The target was an HTH hxlR-type domain-containing protein from Ktedonobacterales.

Target sequence: MVTKKQRVEPIPTDCRTRRGLELIADRWTLLVIVALQQGTKRFSQIHAQIEGISKKMLIQTLRALERDGLVKRVVYPVVPPLVEYSLTTLGQTLIEPIWALRDWSEKYIEEVERIRAEYDQTGKNSLQEEILALVQKRANGADSSAEPEKE

Starting minibinder sequence: QSFYEELLRYITEILSLYRRLKSTSDSKVKAELFEMIEDALFFLFDDFGDDFYYIFFYYINHHHHHDDFVDFFIFVYFFFFDDDDDDFDDDDD

Predicted structure:
């Protein structure tokens, strides 16, 4: 009888999980997909909905999404041309994973930020620097504290 | 029509929209005009690239005695400059 041993699989550069994560790793990609969940939109409507995105970054994000078949771009022949963006059927499949991420964010992001603030406030670098400076002064022997103290 | 004539027609229409934007007082109409202008400038930048930029300067130089063209040029210039919260790097490759 042959038994299979379960092995820990590495995460190689070209595995399907890594390729999928790299596709959506950019925060602007996720926000553009969310913006288009509501339906077809023009560039200006997407740009207005995503506060803080630059026009250049939105252009690049939309191009990448179109290249990957997640977004459809339609140009209507008027002057000047009207351009509309929408999710493709494939693009819509990302909505459920993104909602799961949003749900996690709504539950836990404030706790993450609190822990980060506590980490930063313990001042590990600044306290460590003060301790090291004090140790270095004692190693030098005579701390000539010639700072003028008004006597 | 030549590539240049087509691009010039687009710029002329956008300028017409910009003039309407400046002359209207209704905030809803202003917002709609602004969106139309922004979408059209995006199309020109995305599809015409450097040729848009060259033709745009050519157009402005031929109307230098009109102050609203200076305002329009400044408006278009700031449309293409976006330095807010962009994670853009020079060596992002």
């Amino acid at each position: 009888m042959v038994t299979k041993k379960q092995r820990v699989e590495p995460i190689p550069t070209d595995c399907r999980t890594r390729r999928g994560l790299e596709l959506i790793a950019d925060r602007w990609t996720l926000l553009v997909i969310v913006a288009l969940q509501q339906g077809t939109k023009r560039f200006s409507q997407i740009h207005a909905q995503i506060e803080g995105i630059s026009k250049k970054m939105l252009i690049q994000t939309l191009r990448a999404l179109e290249r990957d078949g997640l977004v459809k771009r339609v140009v209507y022949p008027v002057v000047p041309p009207l351009v509309e963006y929408s999710l493709t059927t494939l693009g819509q499949t990302l909505i459920e994973p993104i909602w799961a991420l949003r749900d996690w964010s709504e539950k836990y992001i404030e706790e993450v930020e609190r822990i980060r603030a506590e980490y930063d406030q313990t001042g590990k670098n600044s306290l460590q620097e003060e301790i090291l400076a004090l140790v270095q002064k004692r190693a030098n022997g005579a701390d000539s504290s010639a700072e003028p103290e008004k006597e | 029509q030549s590539f240049y004539e087509e691009l010039l027609r687009y710029i002329t229409e956008i300028l017409s929209l910009y003039r309407r934007l400046k002359s209207t007082s209704d905030s809803k109409v202003k917002a709609e005009l602004f969106e139309m202008i922004e979408d059209a400038l995006f199309f020109l930048f995305d599809d015409f690239g450097d040729d848009f930029y060259y033709i745009f300067f050519y157009y402005i130089n031929h109307h230098h005695h009109h102050d609203d063209f200076v305002d329009f040029f400044i408006f278009v210039y700031f449309f293409f400059f976006d330095d807010d919260d962009d994670d853009f790097d020079d060596d992002d490759d």

All structures and binding outcomes described here were predicted by computation, and none was measured experimentally.

## Candidate 1

The starting design served as the parent sequence, the best design so far, and received E38P/F79A/F88Y. Binder residues E38, F79 and F88 lay in helix 2, helix 4 and a loop, respectively. Their contacts were unknown because the binder had no reliable placement on the target.

The variant was predicted to bind less avidly than the parent sequence, and its placement remained uncertain. Proline lacks a backbone amide hydrogen and may have disturbed helix 2.

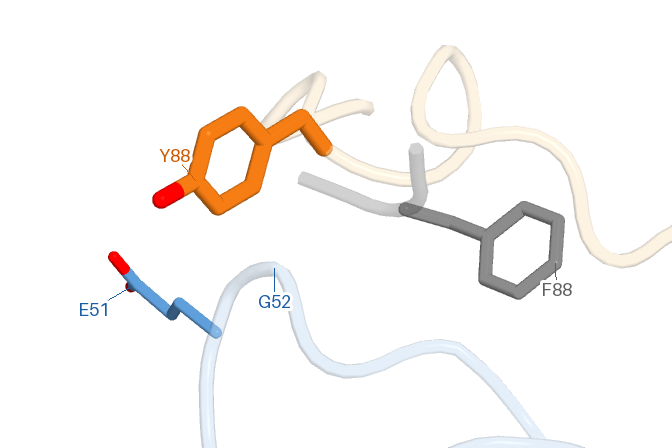
F88Y near target E51 and G52 (blue), with the old side chain gray, the new one orange and the old binder superimposed on the new pose. These views use one predicted model apiece and draw its polar contacts as dashes; a bond that most other predictions lack is treated as absent in the text.

## Candidate 2

F79A alone removed an aromatic ring with no known partner from helix 4. The variant was expected to bind about as strongly as the parent sequence and was not kept. No dependable pose emerged, but the result suggested that the previous loss involved E38P or F88Y.

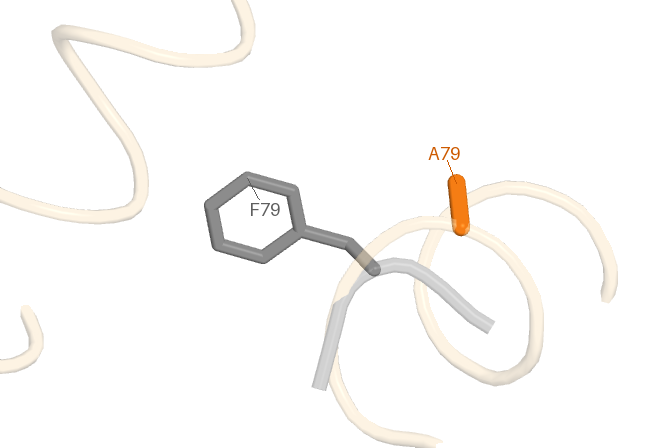
F79A, with the old binder superimposed on the new pose and no target residue near enough to show.

## Candidate 3

E13D/F45M/F88W shortened an acid in helix 1, replaced a ring in helix 2 and enlarged one in the loop, all at sites without assigned contacts. Benchmarked against the parent sequence, the variant ranked about equally for predicted binding. Its position on the target was still unresolved.

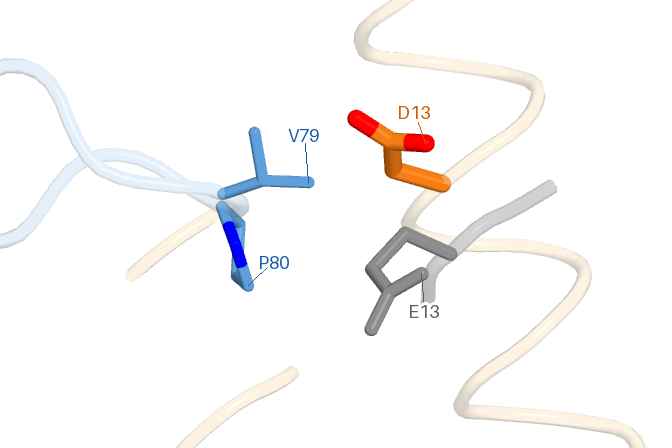
E13D beside target V79 and P80.

## Candidate 4

D82N/D85G/F88V removed two negative charges and a ring from the binder's loop, whose partners were unknown. In terms of predicted binding, the variant was essentially unchanged. Making the loop less acidic in this way did not establish a pose.

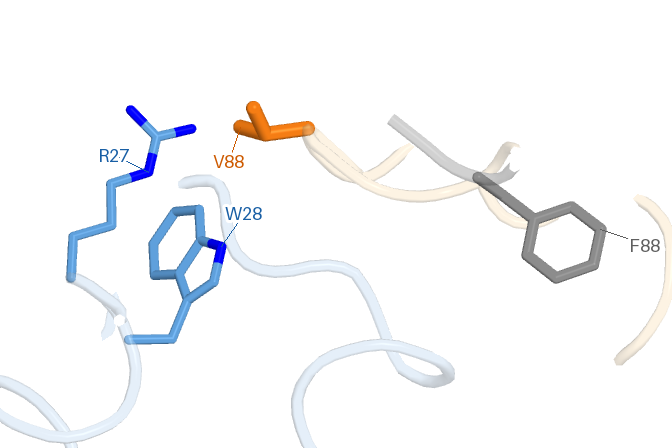
F88V near target R27 and W28, with the old binder overlaid on the new pose.

## Candidate 5

D39E/F45L/F88V lengthened an acid in helix 2 and made two aromatic positions aliphatic. None had established contacts. The variant was predicted to bind less avidly than the parent sequence. Without a trustworthy model of either complex, the loss could not be explained.

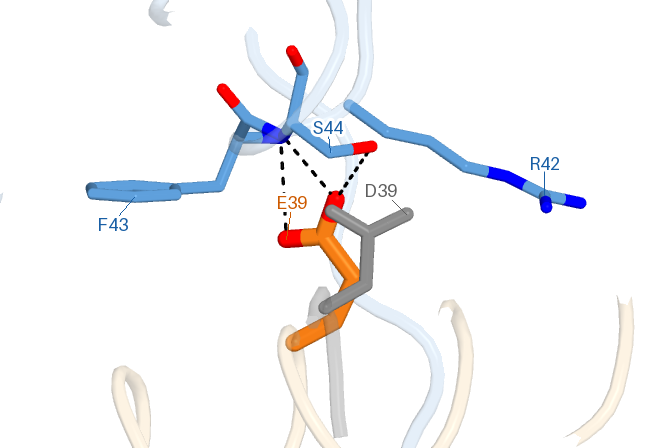
D39E beside target R42, F43 and S44.

## Candidate 6

F42K/D46E/D87S put a lysine and a longer acid in helix 2 and a serine in the loop, again replacing residues with no known partners. When binding was modelled, the variant bound less strongly than the parent sequence. Its pose was too uncertain to reveal why.

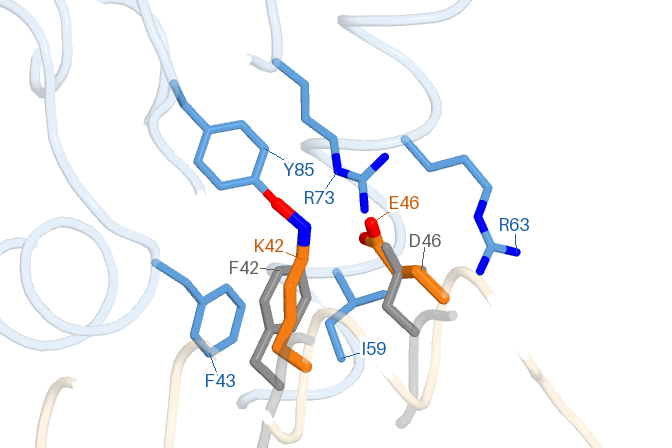
F42K/D46E among target F43, I59, R63, R73 and Y85.

## Candidate 7

A40V/F45L/D87F altered two nonpolar residues in helix 2 and an acid in the loop, none with defined contacts. Compared with the parent sequence, the variant ranked about equally for predicted binding and was set aside.

This binder could nevertheless be placed. Its V40 rested on target P80, while its L45 lay against target I59 and made a backbone hydrogen bond to target R63. Binder F87 found no lasting partner. A defined pose thus did not guarantee a better ranking.

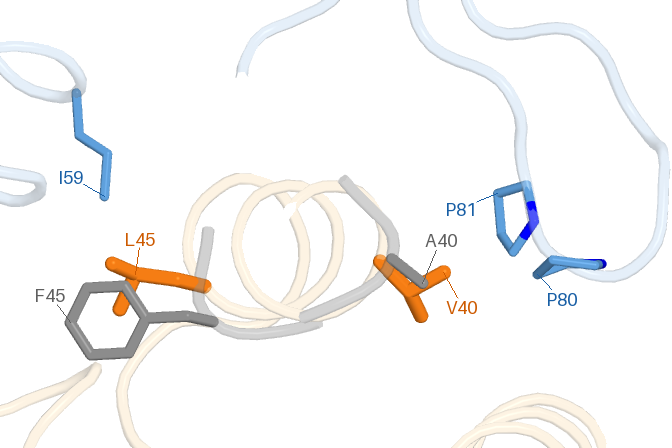
A40V/F45L with target I59, P80 and P81.

## Candidate 8

E35A/E38Y/D39Q/D86Q removed three acids from helix 2 and one from the loop, all without known contacts. Predicted binding was impaired. No reliable pose resulted, so the loss could not be traced to any particular acid.

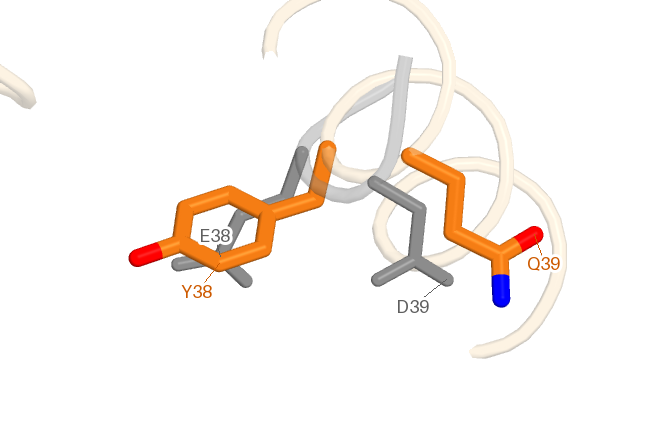
E38Y/D39Q, with the old binder overlaid on the new pose and no target residue within drawing range.

## Candidate 9

E13Q/E35D/F42A/D46Y neutralized an acid in helix 1 and, along helix 2, shortened an acid, removed one ring and introduced another. The old residues had no assignable contacts. The variant was predicted to bind far more avidly than the parent sequence and took its place.

The binder now adopted a defined pose. Its Y46 nestled against target I59, L62, R63 and R73, with a hydrogen bond to target E66 and a backbone hydrogen bond to target R63. Binder A42, Q13 and D35 met target F43, V79 and S44, respectively. Tyrosine plausibly suited its site by offering both a ring for packing and a polar hydroxyl, while alanine may have let the helix approach closely. The gain belonged to the four changes together, since none was tested alone.

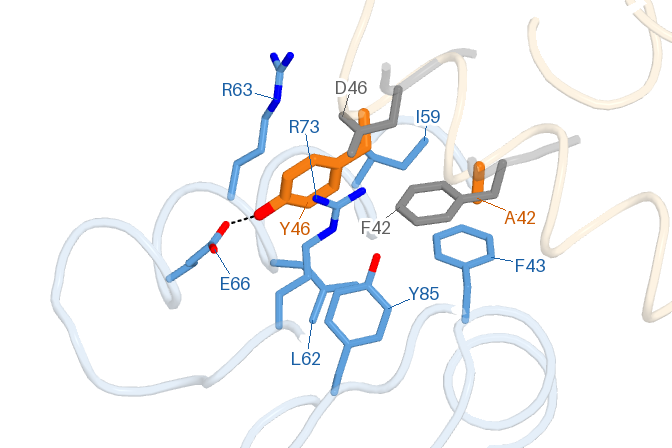
F42A/D46Y among target F43, I59, L62, R63, E66 and R73.

## Candidate 10

The next changes were Y10W/D35N/F43H/D83G. Binder Y10, in helix 1, had touched target P81. In helix 2, binder D35 had met target S44, and binder F43 had covered target V75, P81 and V83. Loop residue D83 had no consistent partner.

The variant was expected to bind about as strongly as the parent sequence and was not adopted. Binder W10 and N35 kept the old partners, and binder H43 retained both target valines while hydrogen bonding to target R73. That bond and added packing elsewhere may have offset the loss of the phenyl ring.

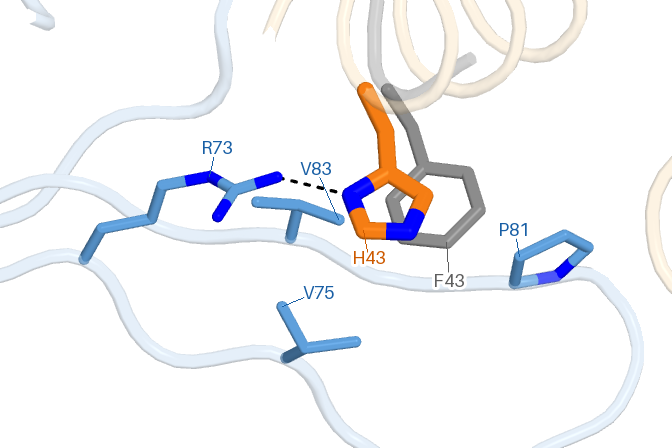
Binder F43H beside target R73, V75, P81 and V83.

## Candidate 11

Y10L/D35A/D47L/D87Q altered the same neighbours of target P81 and S44. It also replaced binder D47, which formed a salt bridge from helix 2 to target R73, and the unengaged binder D87.

Against the parent sequence, the variant ranked lower for predicted binding. Binder L10 still lay on target P81, but A35 and L47 only grazed target S44 and R73. Leucine cannot pair with arginine's charge, making the lost salt bridge a likely contributor.

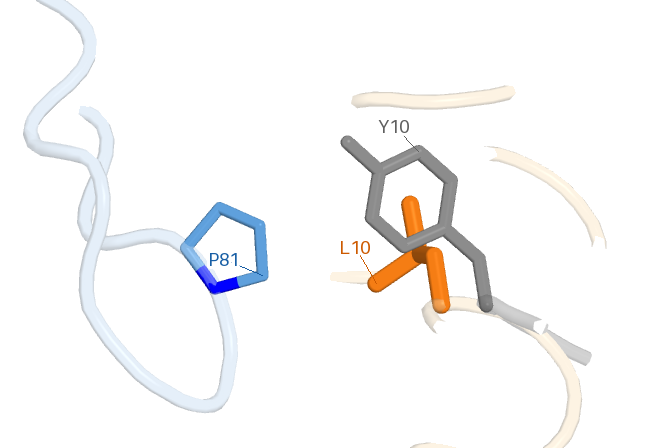
Y10L beside target P81.

## Candidate 12

In L7I/E38L/F72L, only one change fell at the interface. Binder E38 had contacted target F43, S44 and K55 and hydrogen bonded to target H47. Binder L7 (helix 1) and F72 (helix 4) had no persistent target contacts.

Predicted binding was improved, and the variant became the parent sequence. Binder L38 lay against target S44 and K55, while binder I7 and L72 stayed unengaged. Leucine may have suited the hydrocarbon portion of the lysine, but contacts were lost rather than gained, so effects within the binder were also possible.

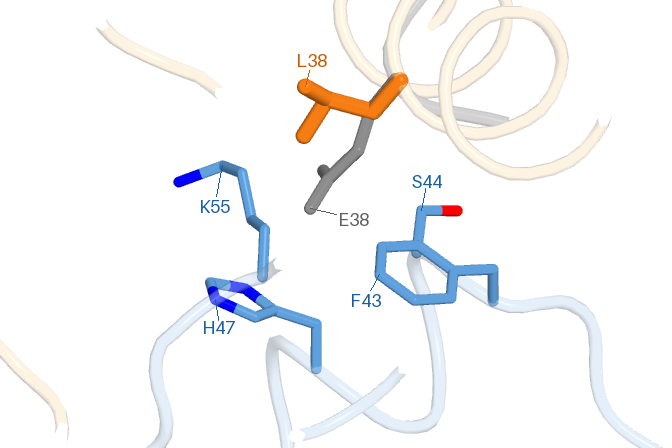
E38L with target F43, S44, H47 and K55.

## Candidate 13

A42L/F43L/Y46N/D87E chiefly altered helix 2. Binder A42 had faced target F43, binder F43 had covered the target's valines and P81, and binder Y46 had occupied the site around target I59 and E66. Binder D87 had brushed target R27 and W28.

The variant was predicted to bind far less avidly than the parent sequence. The pose shifted, bringing binder L42 against target K55, K56 and I59 and leaving the other three new residues without stable contacts. Losing both rings probably removed important anchors, and extra bulk at position 42 may have displaced the helix.

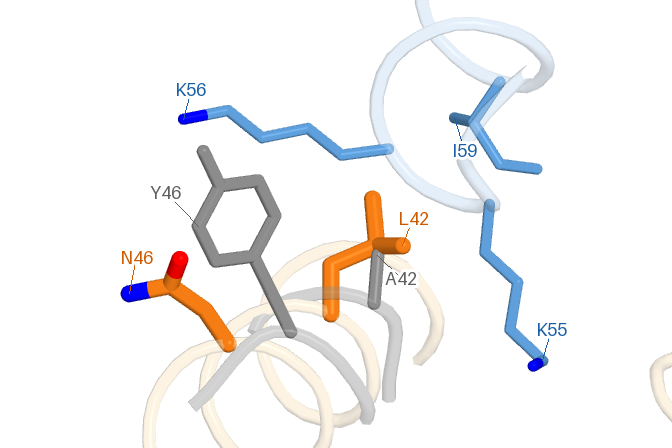
A42L/Y46N near target K55, K56 and I59, with the old binder superimposed on the new pose.

## Candidate 14

Y10L/D39M/F45Y/D90E replaced binder D39, which had formed a salt bridge with target R42 and hydrogen bonds to the side chain and backbone of target S44. Binder Y10 had rested on target P81, binder F45 had skimmed target I59 and R63, and loop residue D90 had no regular partner.

In the prediction, the variant bound far less strongly than the parent sequence. It could no longer be placed reliably. Methionine cannot reproduce aspartate's polar network, which made D39M the leading suspect, although the other changes could have contributed.

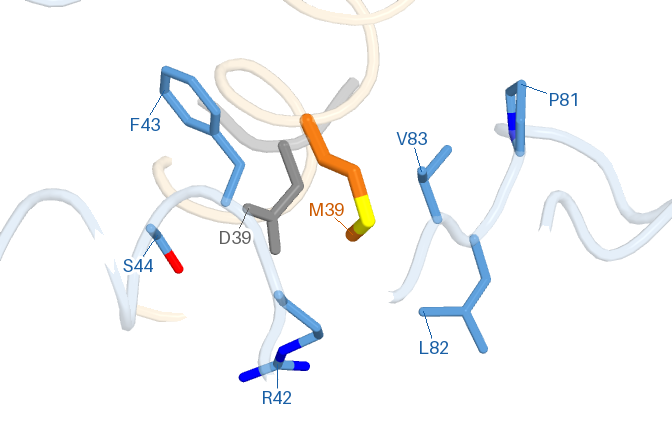
D39M with target R42, F43, S44 and P81.

## Candidate 15

F79A was tried alone again, now in a binder whose F79 leaned on target K55. Benchmarked against the parent sequence, the variant ranked higher for predicted binding and was carried forward.

Binder A79 made a backbone hydrogen bond to target K55. Target K56 also gained packing from binder F45 and a salt bridge from binder D50 in helix 3. Removing the ring probably let the binder settle around both lysines. The same change had been neutral in candidate 2, suggesting that its benefit required an established interface.

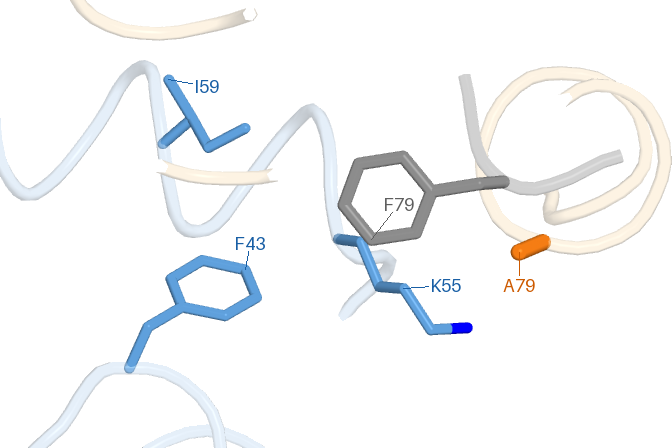
F79A with target F43, K55 and I59.

## Candidate 16

F80Q placed a polar amide in helix 4, where phenylalanine had pressed against target K55 and I59. Predicted binding was severely impaired.

Binder Q80 made only glancing contact with target K55 and K56. Binder F45 and D50 lost their interactions with target K56, and binder D83 lost its packing against target S54. This single change showed the ring's importance in the model, probably as a hydrophobic support for the surrounding contacts.

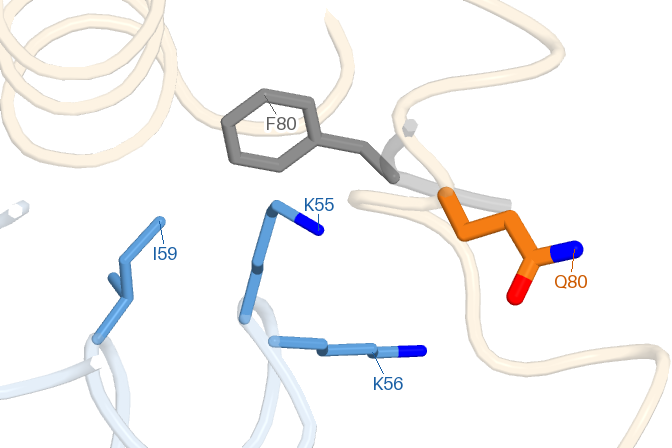
F80Q beside target K55, K56 and I59.

## Candidate 17

D35M/D50Y/F80Y replaced the acids that met target S44 and K56 and added a hydroxyl to the ring lying on target K55 and I59. The variant was predicted to bind less avidly than the parent sequence.

Binder M35 reached target S44 and Q45, but binder Y50 scarcely met target K56, and binder Y80 traded target I59 for target F43. Packing was also lost between binder F45 and target K56, and between binder D85 and target W28. The missing salt bridge or the altered ring contacts could have explained the decline.

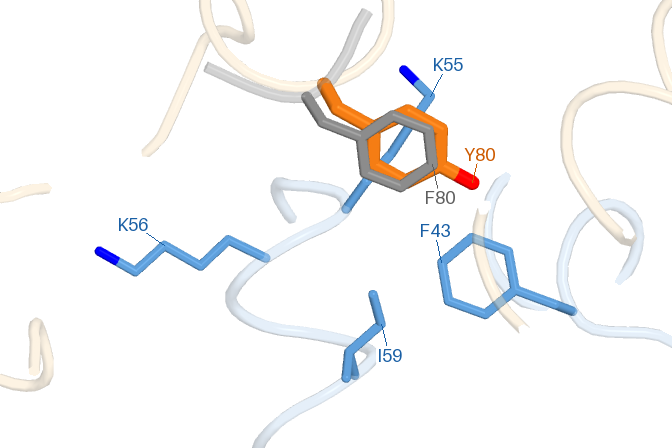
F80Y with target F43, K55, K56 and I59.

## The resulting design

Candidate 15 was the best overall and ranked far above the start for predicted binding. It combined E13Q/E35D/F42A/D46Y, L7I/E38L/F72L and F79A.

Final sequence: QSFYEEILRYITQILSLYRRLKSTSDSKVKAELFDMILDALAFLFYDFGDDFYYIFFYYINHHHHHDDFVDLFIFVYFAFFDDDDDDFDDDDD

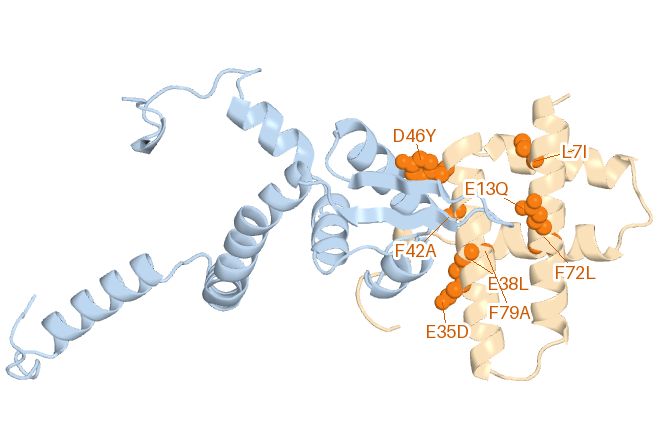
The final complex, with the target pale blue, the binder pale orange and side chains differing from the start as orange spheres.

The predictions favored an interface centred on binder helix 2. It presented tyrosine at 46 to target I59, L62, R63, E66 and R73, a ring at 43 to target V75 and V83, and a small residue at 42 to target F43. Aspartates at binder positions 39 and 47 paired with target R42 and R73, and leucine at 38 met target K55. These preferences were inferred from grouped changes.

Single changes gave firmer evidence in helix 4, favoring alanine over phenylalanine at 79 and phenylalanine over glutamine at 80. Around this core, binder Y10, Q13 and L17 covered the target's V79 to P81 loop, while binder D50, D83 and D90 paired with target K56, K55 and R27.

The predictions disfavored variants that replaced the acids at binder positions 39, 47 or 50, combined bulk at 42 with loss of the rings at 43 and 46, or made position 80 more polar. They favored aromatic side chains on the target's nonpolar patches, small neighbours that left room for close approach, and acids facing its arginines and lysines.